# Antibody substitutions against an excisionase-family DNA binding protein

Our target is a DNA binding domain-containing protein of the excisionase family, from Methylobacterium pseudosasicola.

Target sequence: MTANERGQTGAKTISVEEAGRWLGVSRNTAYEAAGRGEIPTIKIGRLLRVPVAPFERMLGLSANSAEAA

Starting antibody Fv, with heavy and light chains each numbered sequentially: VH: EVQLVQSGPELKKPGASVKVSCKASGYNFTEHAINWVRQAPGQGLEWMGWIVPKVGKSTYADDFKGRFVFSLDTSVSTAYLQISSLKAEDTAVYYCERGDVYDNWGQGTLVTVSS VL: DIQVTQSPSSLSASVGDRVTITCITSTDVGSKLNWYQQKPGKVPKLLISGASTLQPGVPSRFSGSGSGTDFTLTISSLQPEDVATYYCLQYNYLPFTFGQGTKVEIK

Folding the sequences together gives this model.
Amino acid sequence: MTANERGQTGAKTISVEEAGRWLGVSRNTAYEAAGRGEIPTIKIGRLLRVPVAPFERMLGLSANSAEAA
Amino acid sequence: EVQLVQSGPELKKPGASVKVSCKASGYNFTEHAINWVRQAPGQGLEWMGWIVPKVGKSTYADDFKGRFVFSLDTSVSTAYLQISSLKAEDTAVYYCERGDVYDNWGQGTLVTVSS
Amino acid sequence: DIQVTQSPSSLSASVGDRVTITCITSTDVGSKLNWYQQKPGKVPKLLISGASTLQPGVPSRFSGSGSGTDFTLTISSLQPEDVATYYCLQYNYLPFTFGQGTKVEIK
């Protein structure tokens, strides 16, 4: 994780490659998984990004109770 | 409601293997990771690693690379921890855990390794 | 690997006392630190997520603070049912790491 993450709030994204590092897979494998819908992604222009909140929920990194509604 | 129900206690000899199950219910099993946590008797909690069903990939903490294997059977919404070549120091309670909403822990499985 | 050091390892306090437990991480983990309570013979229970977010059903006498490397769990008025071991967990870097635990007892 980088120092940039300490000063930011709100909706955040990471690269598909970085999501792959969290999953223990190569860049190519991460892009293949994203293409199959196994990694949550959004498009920002032509760029494919991984929204941090849903990705962290998939990994069990957040005990977020607010999402029941 | 979300529930994680683990298999019962195991008594094993050194050198044997054990497979602990963790059956999930009350949610879409493939949408959330399963963490494994160890607690030796009288000792603290250790994060062993996790398995991510959506990708089918495991990550292990350094001390658990080798003899410890996580796996899944999505047809029965069950995660497994297999420990091979058991040693006395593997004696512990093993927990499965889904840590996102409402802190869902299994009840723990005591594995005892004794001559 | 990130080291997480809890202080103290154990403490004994009277009912009504303010109790403070600290966790120090070897590297800046932002706010990605949870606090767990484990009562004797029970499974761990999440008290505080993200350094300061109190979980549903957890009494308001519990609070968490800190960011970066220094984190505190506070029990504003210790109750008999708070006898437990408390653990912090950093989850900003793999592998995730628990502190060694703080055992809280009543005098």

All the structures and binding effects here are computed predictions, and none is a measurement.

## Heavy Ala33Gln and light Tyr91Ala

We begin with heavy Ala33Gln plus light Tyr91Ala, and predicted binding is weaker than for the starting design, which remains our baseline. Heavy Ala33, in CDR-H1, forms a backbone-to-backbone hydrogen bond with target Met58 and rests against Leu59. Light Tyr91, in CDR-L3, packs against target Leu61. The variant cannot be placed reliably, so crowding by glutamine and loss of the ring are both only possibilities.

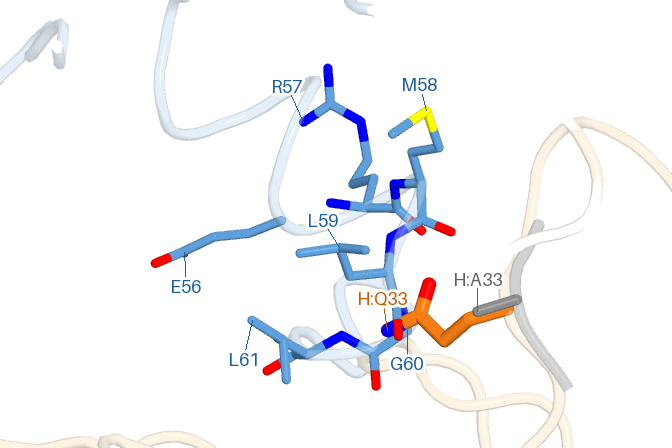
Heavy Ala33Gln is overlaid on the earlier pose near target Glu56 through Leu61, with the old side chain gray, the new one orange and target residues blue. In every panel, a dashed line is a polar contact in that particular model; the discussion ignores those that don't recur across predictions.

## Light Gly30Ser

With light Gly30Ser, in CDR-L1, predicted binding is essentially unchanged. Neither residue touches the target consistently, so the added hydroxyl seems to have no partner there. We keep glycine.

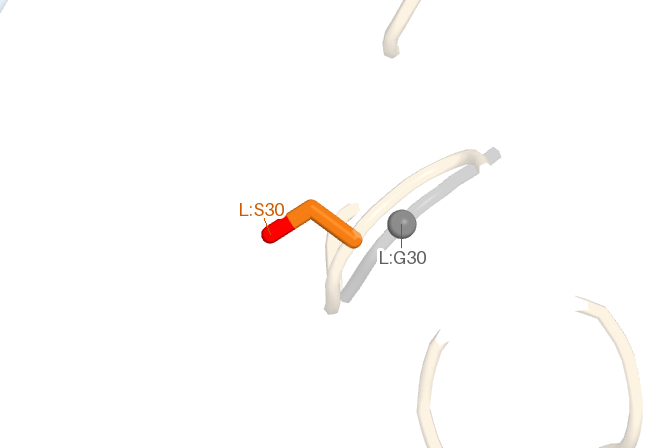
Light Gly30Ser is shown with no target residue close enough to draw.

## Heavy Gly99Asp

Heavy Gly99Asp, in CDR-H3, weakens predicted binding and is dropped. Glycine just grazes target Gly60 and Ser62, while the aspartate variant has no dependable pose. Perhaps a charged side chain is hard to fit so near the target's loop.

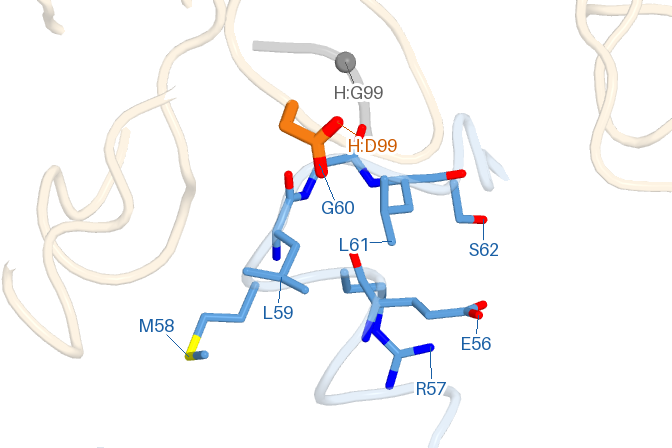
Heavy Gly99Asp is overlaid on the earlier pose near target Glu56 through Ser62.

## Light Leu94Phe

Next comes light Leu94Phe, in CDR-L3, and predicted binding is weaker. Leucine lies against target Trp22. Phenylalanine is also hydrophobic, but it leaves the pose uncertain, possibly because a rigid ring needs more room. Leucine stays.

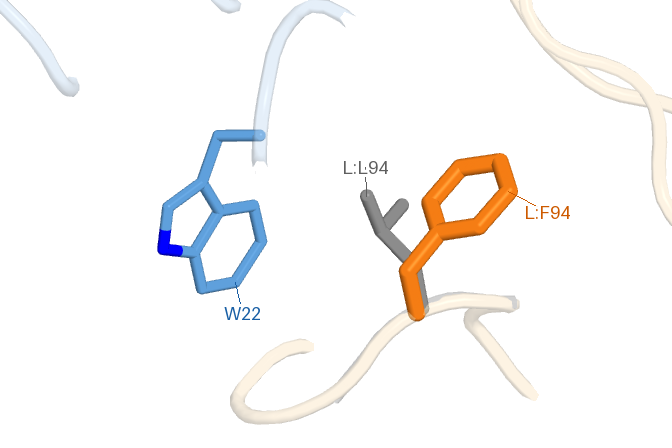
Light Leu94Phe is overlaid on the earlier pose beside target Trp22.

## Light Tyr93Phe and Phe96Pro

Together, light Tyr93Phe and Phe96Pro give weaker predicted binding, so we discard them. Within CDR-L3, Tyr93 has no persistent target contact, whereas Phe96 packs against target Trp22 and Leu61. Proline could remove that packing or distort the loop, but the pose is unreliable and the substitutions cannot be separated.

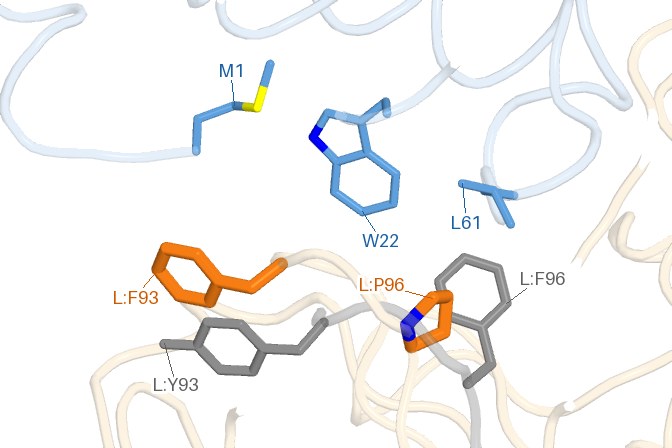
Light Tyr93Phe and Phe96Pro are shown with target Met1, Trp22 and Leu61.

## Light Lys32Tyr

For light Lys32Tyr, in CDR-L1, the prediction is weaker binding. Lysine forms a salt bridge with target Glu56, which neutral tyrosine cannot reproduce. No convincing pose emerges, but the lost charge pair is a reasonable explanation. We retain lysine.

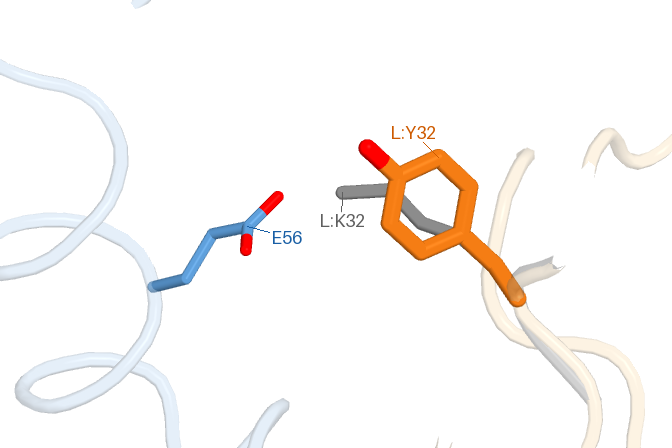
Light Lys32Tyr is overlaid on the earlier pose beside target Glu56.

## Light Lys32Glu and Tyr93Arg

Combining light Lys32Glu with Tyr93Arg weakens predicted binding, and the baseline stands. Glutamate would replace the salt bridge to target Glu56 with a meeting of like charges. The pose is unresolved, however, and arginine may matter too, even though light Tyr93 has no lasting target contact.

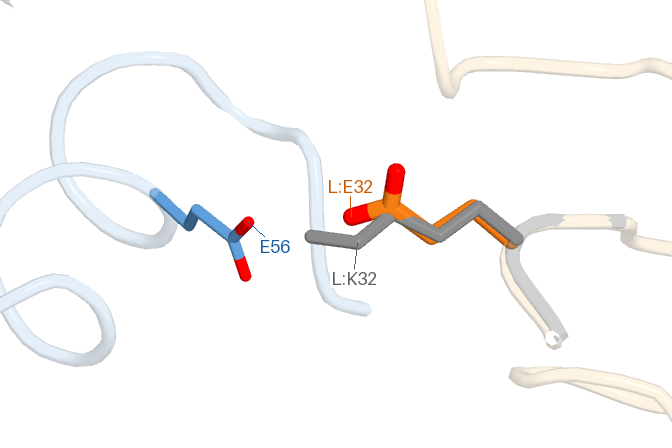
Light Lys32Glu is overlaid on the earlier pose beside target Glu56.

## Heavy His32Asn

With heavy His32Asn, in CDR-H1, predicted binding is stronger, and this variant becomes the baseline. Histidine only brushes target Arg57 and Met58. Asparagine hydrogen-bonds to the Arg57 backbone and packs against Gly60.

The pose also shifts. Heavy Asp100 and Val101 gain backbone hydrogen bonds with target Gly60, and Asp100 meets Leu61. The compact amide may be helping CDR-H3 settle against this loop.

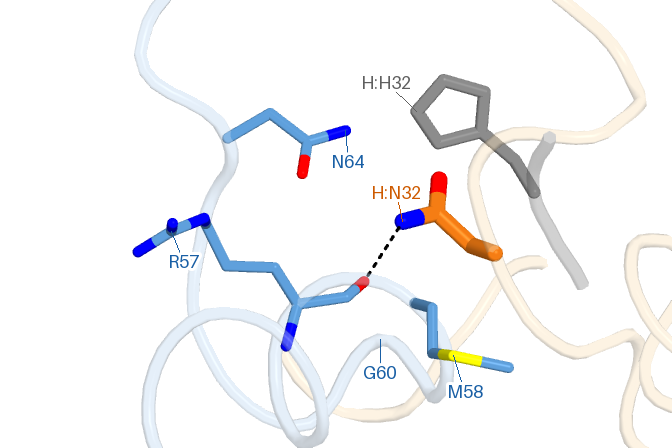
Heavy His32Asn is shown with target Arg57, Met58, Gly60 and Asn64.

## Light Phe96Leu

Light Phe96Leu strengthens predicted binding, so we carry it forward. Phenylalanine packs against target Trp22 and Leu61, yet leucine hardly reaches them. Heavy Val52 trades target Leu59 for Met58, heavy Asn32 loses its packing on Gly60, and heavy Tyr102 loses Ala63. These contacts do not explain the gain.

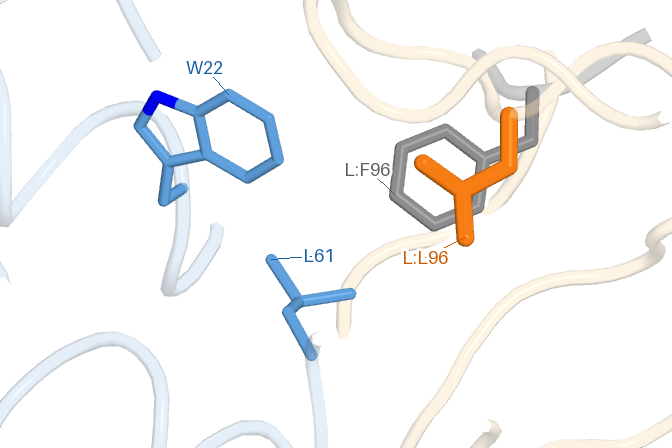
Light Phe96Leu is shown with target Trp22 and Leu61.

## Heavy Asp100Glu

Heavy Asp100Glu, in CDR-H3, leaves predicted binding about where it was. Both residues make the backbone hydrogen bond with target Gly60. The longer glutamate adds packing against Leu61, with no evident benefit, and the baseline keeps aspartate.

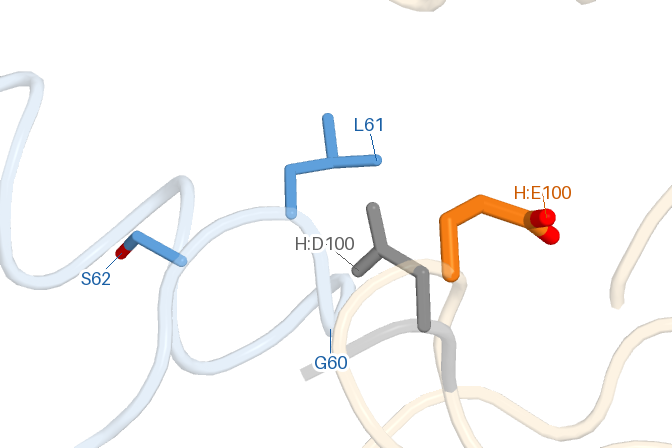
Heavy Asp100Glu is shown with target Gly60, Leu61 and Ser62.

## Heavy Ala33Met

Now take heavy Ala33Met: predicted binding is much weaker, and no trustworthy pose remains. Alanine sits against target Leu59 while its backbone bonds to Met58. Such a close approach probably leaves little room for a long side chain, which also fits the earlier glutamine variant. Alanine stays.

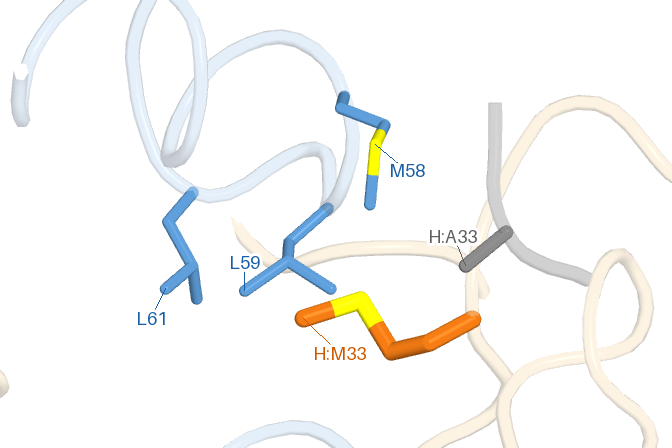
Heavy Ala33Met is shown with target Met58, Leu59 and Leu61.

## Light Tyr91Arg

Under light Tyr91Arg, predicted binding weakens. Arginine still packs against target Leu61, so the contacts alone do not account for this. A broad aromatic face may suit leucine better than a flexible, charged side chain does. We keep tyrosine.

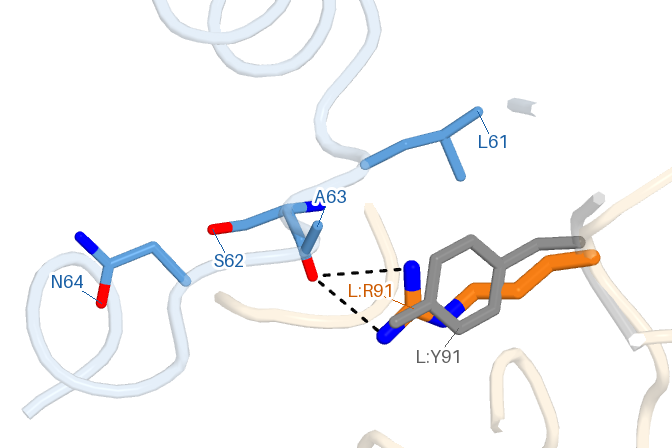
Light Tyr91Arg is shown with target Leu61 through Asn64.

## Light Leu96Ser

Light Leu96Ser makes predicted binding far weaker and is set aside. Leucine only skims target Trp22 and Leu61, yet with serine the pose becomes uncertain. A small polar residue may leave a gap in these hydrophobic surroundings, which leucine fills more comfortably than phenylalanine.

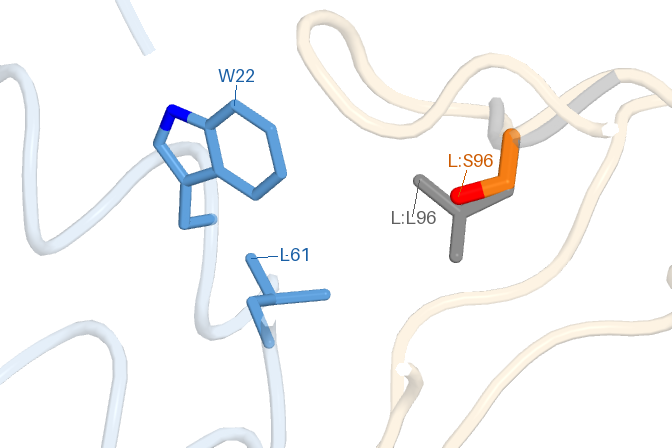
Light Leu96Ser is overlaid on the earlier pose near target Trp22 and Leu61.

## Heavy Tyr102His and light Lys32His

Pair heavy Tyr102His with light Lys32His, and predicted binding is much weaker. In CDR-H3, tyrosine packs against target Gly60, while histidine holds no consistent contact. Light His32 gives up the salt bridge, merely grazing target Arg6, Gly7 and Glu56. Light Asn92 also loses its hydrogen bonds to target Met1 and Thr2, and picks up packing on Ala3. Either substitution could be responsible, and we keep neither.

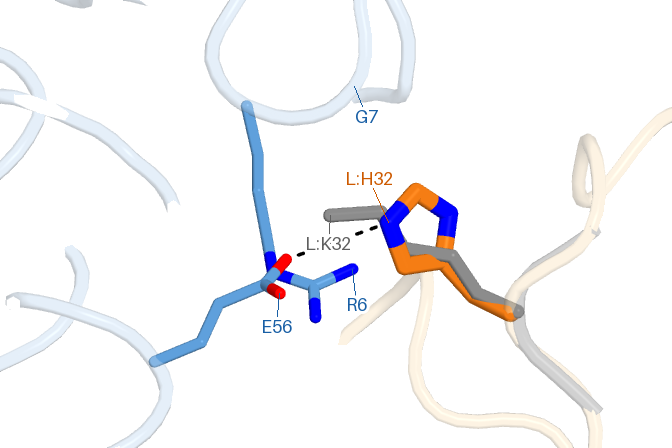
Light Lys32His is shown with target Arg6, Gly7 and Glu56, with the old binder overlaid on the new pose.

## Light Leu94Trp

For light Leu94Trp, we see far weaker predicted binding. Leucine's packing against target Trp22 gives way to an unreliable pose. As with phenylalanine, an aromatic ring seems too bulky here, so leucine remains.

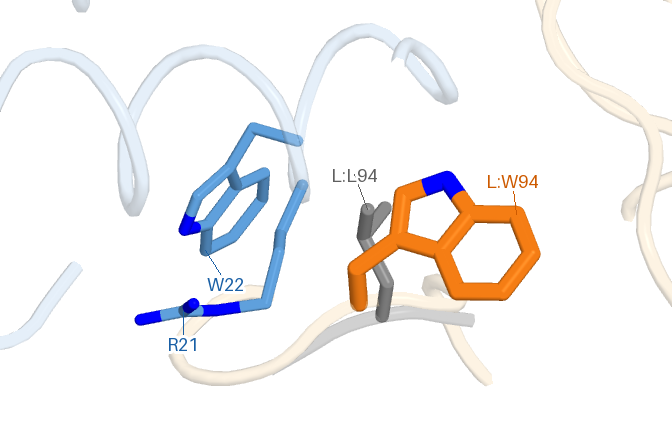
Light Leu94Trp is shown with target Arg21 and Trp22.

## Heavy Thr59Ala and Asp100Ile

Heavy Thr59Ala and Asp100Ile together yield stronger predicted binding and become the baseline. In CDR-H2, threonine hydrogen-bonds to the target backbone at Trp22, Leu23 and Gly24, which alanine scarcely touches. Isoleucine preserves the backbone bond with target Gly60 and adds packing against Leu61.

Elsewhere, heavy Asn32 regains its packing on target Gly60, heavy Tyr102 regains Ala63, and heavy Val52 returns from Met58 to Leu59. Heavy Val101 loses its backbone bond with Gly60. Since glutamate reached Leu61 without benefit, isoleucine's hydrophobic character may be what matters, but neither substitution is tested alone.

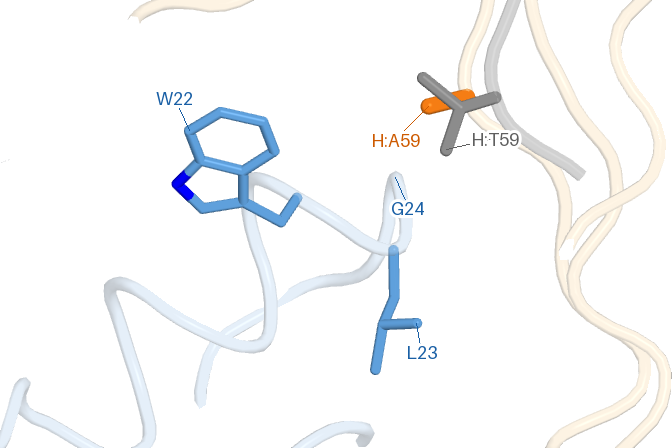
Heavy Thr59Ala is shown with target Trp22, Leu23 and Gly24.

## Light Asn92Thr and Tyr93Asn

With light Asn92Thr and Tyr93Asn, in CDR-L3, predicted binding holds about level, so the baseline stays. Asn92 packs against target Met1 and hydrogen-bonds to its backbone and to Thr2. Threonine only brushes those residues and Trp22. At light position 93, tyrosine grazes target Thr2 and Trp22, and asparagine just Trp22. The bonds to the target's N-terminus appear dispensable, unless the substitutions offset each other.

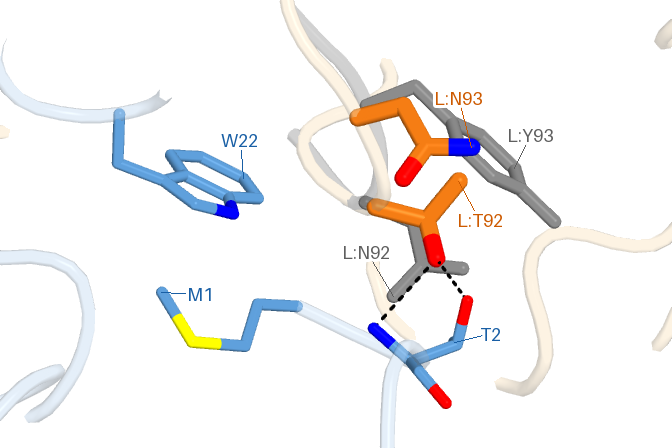
Light Asn92Thr and Tyr93Asn are shown with target Met1, Thr2 and Trp22.

## The final design

Our best design carries heavy His32Asn, Thr59Ala and Asp100Ile, plus light Phe96Leu. Its predicted binding is far stronger than at the start, and its interface is modelled with confidence.

Final sequences: VH: EVQLVQSGPELKKPGASVKVSCKASGYNFTENAINWVRQAPGQGLEWMGWIVPKVGKSAYADDFKGRFVFSLDTSVSTAYLQISSLKAEDTAVYYCERGIVYDNWGQGTLVTVSS VL: DIQVTQSPSSLSASVGDRVTITCITSTDVGSKLNWYQQKPGKVPKLLISGASTLQPGVPSRFSGSGSGTDFTLTISSLQPEDVATYYCLQYNYLPLTFGQGTKVEIK

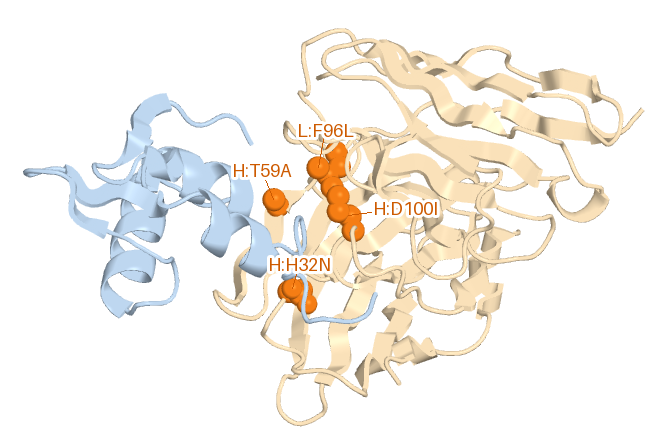
The final complex shows the target in pale blue, the binder in pale orange and the substituted side chains as orange spheres.

## What this target wants

The predictions favor a close fit along the target's backbone from Arg57 to Gly60. That means asparagine's amide at heavy 32, a small alanine at heavy 33, glycine at heavy 99 and a backbone hydrogen bond from heavy 100.

They also favor hydrophobic cover for target Trp22, Leu59 and Leu61. Heavy Trp50 touches all three and heavy Val52 meets Leu59, though neither is varied here. Light Tyr91 and heavy Ile100 pack against target Leu61, with isoleucine supported only alongside heavy Ala59. Leucine is the preferred residue at light 94 and 96, and light Lys32 supplies a positive partner for target Glu56.

The predictions argue against long side chains at heavy 33, aspartate at heavy 99, arginine at light 91, aromatic rings at light 94, serine at light 96 and removing the positive charge at light 32. Side-chain size and chemistry appear to matter more here than simply adding contacts.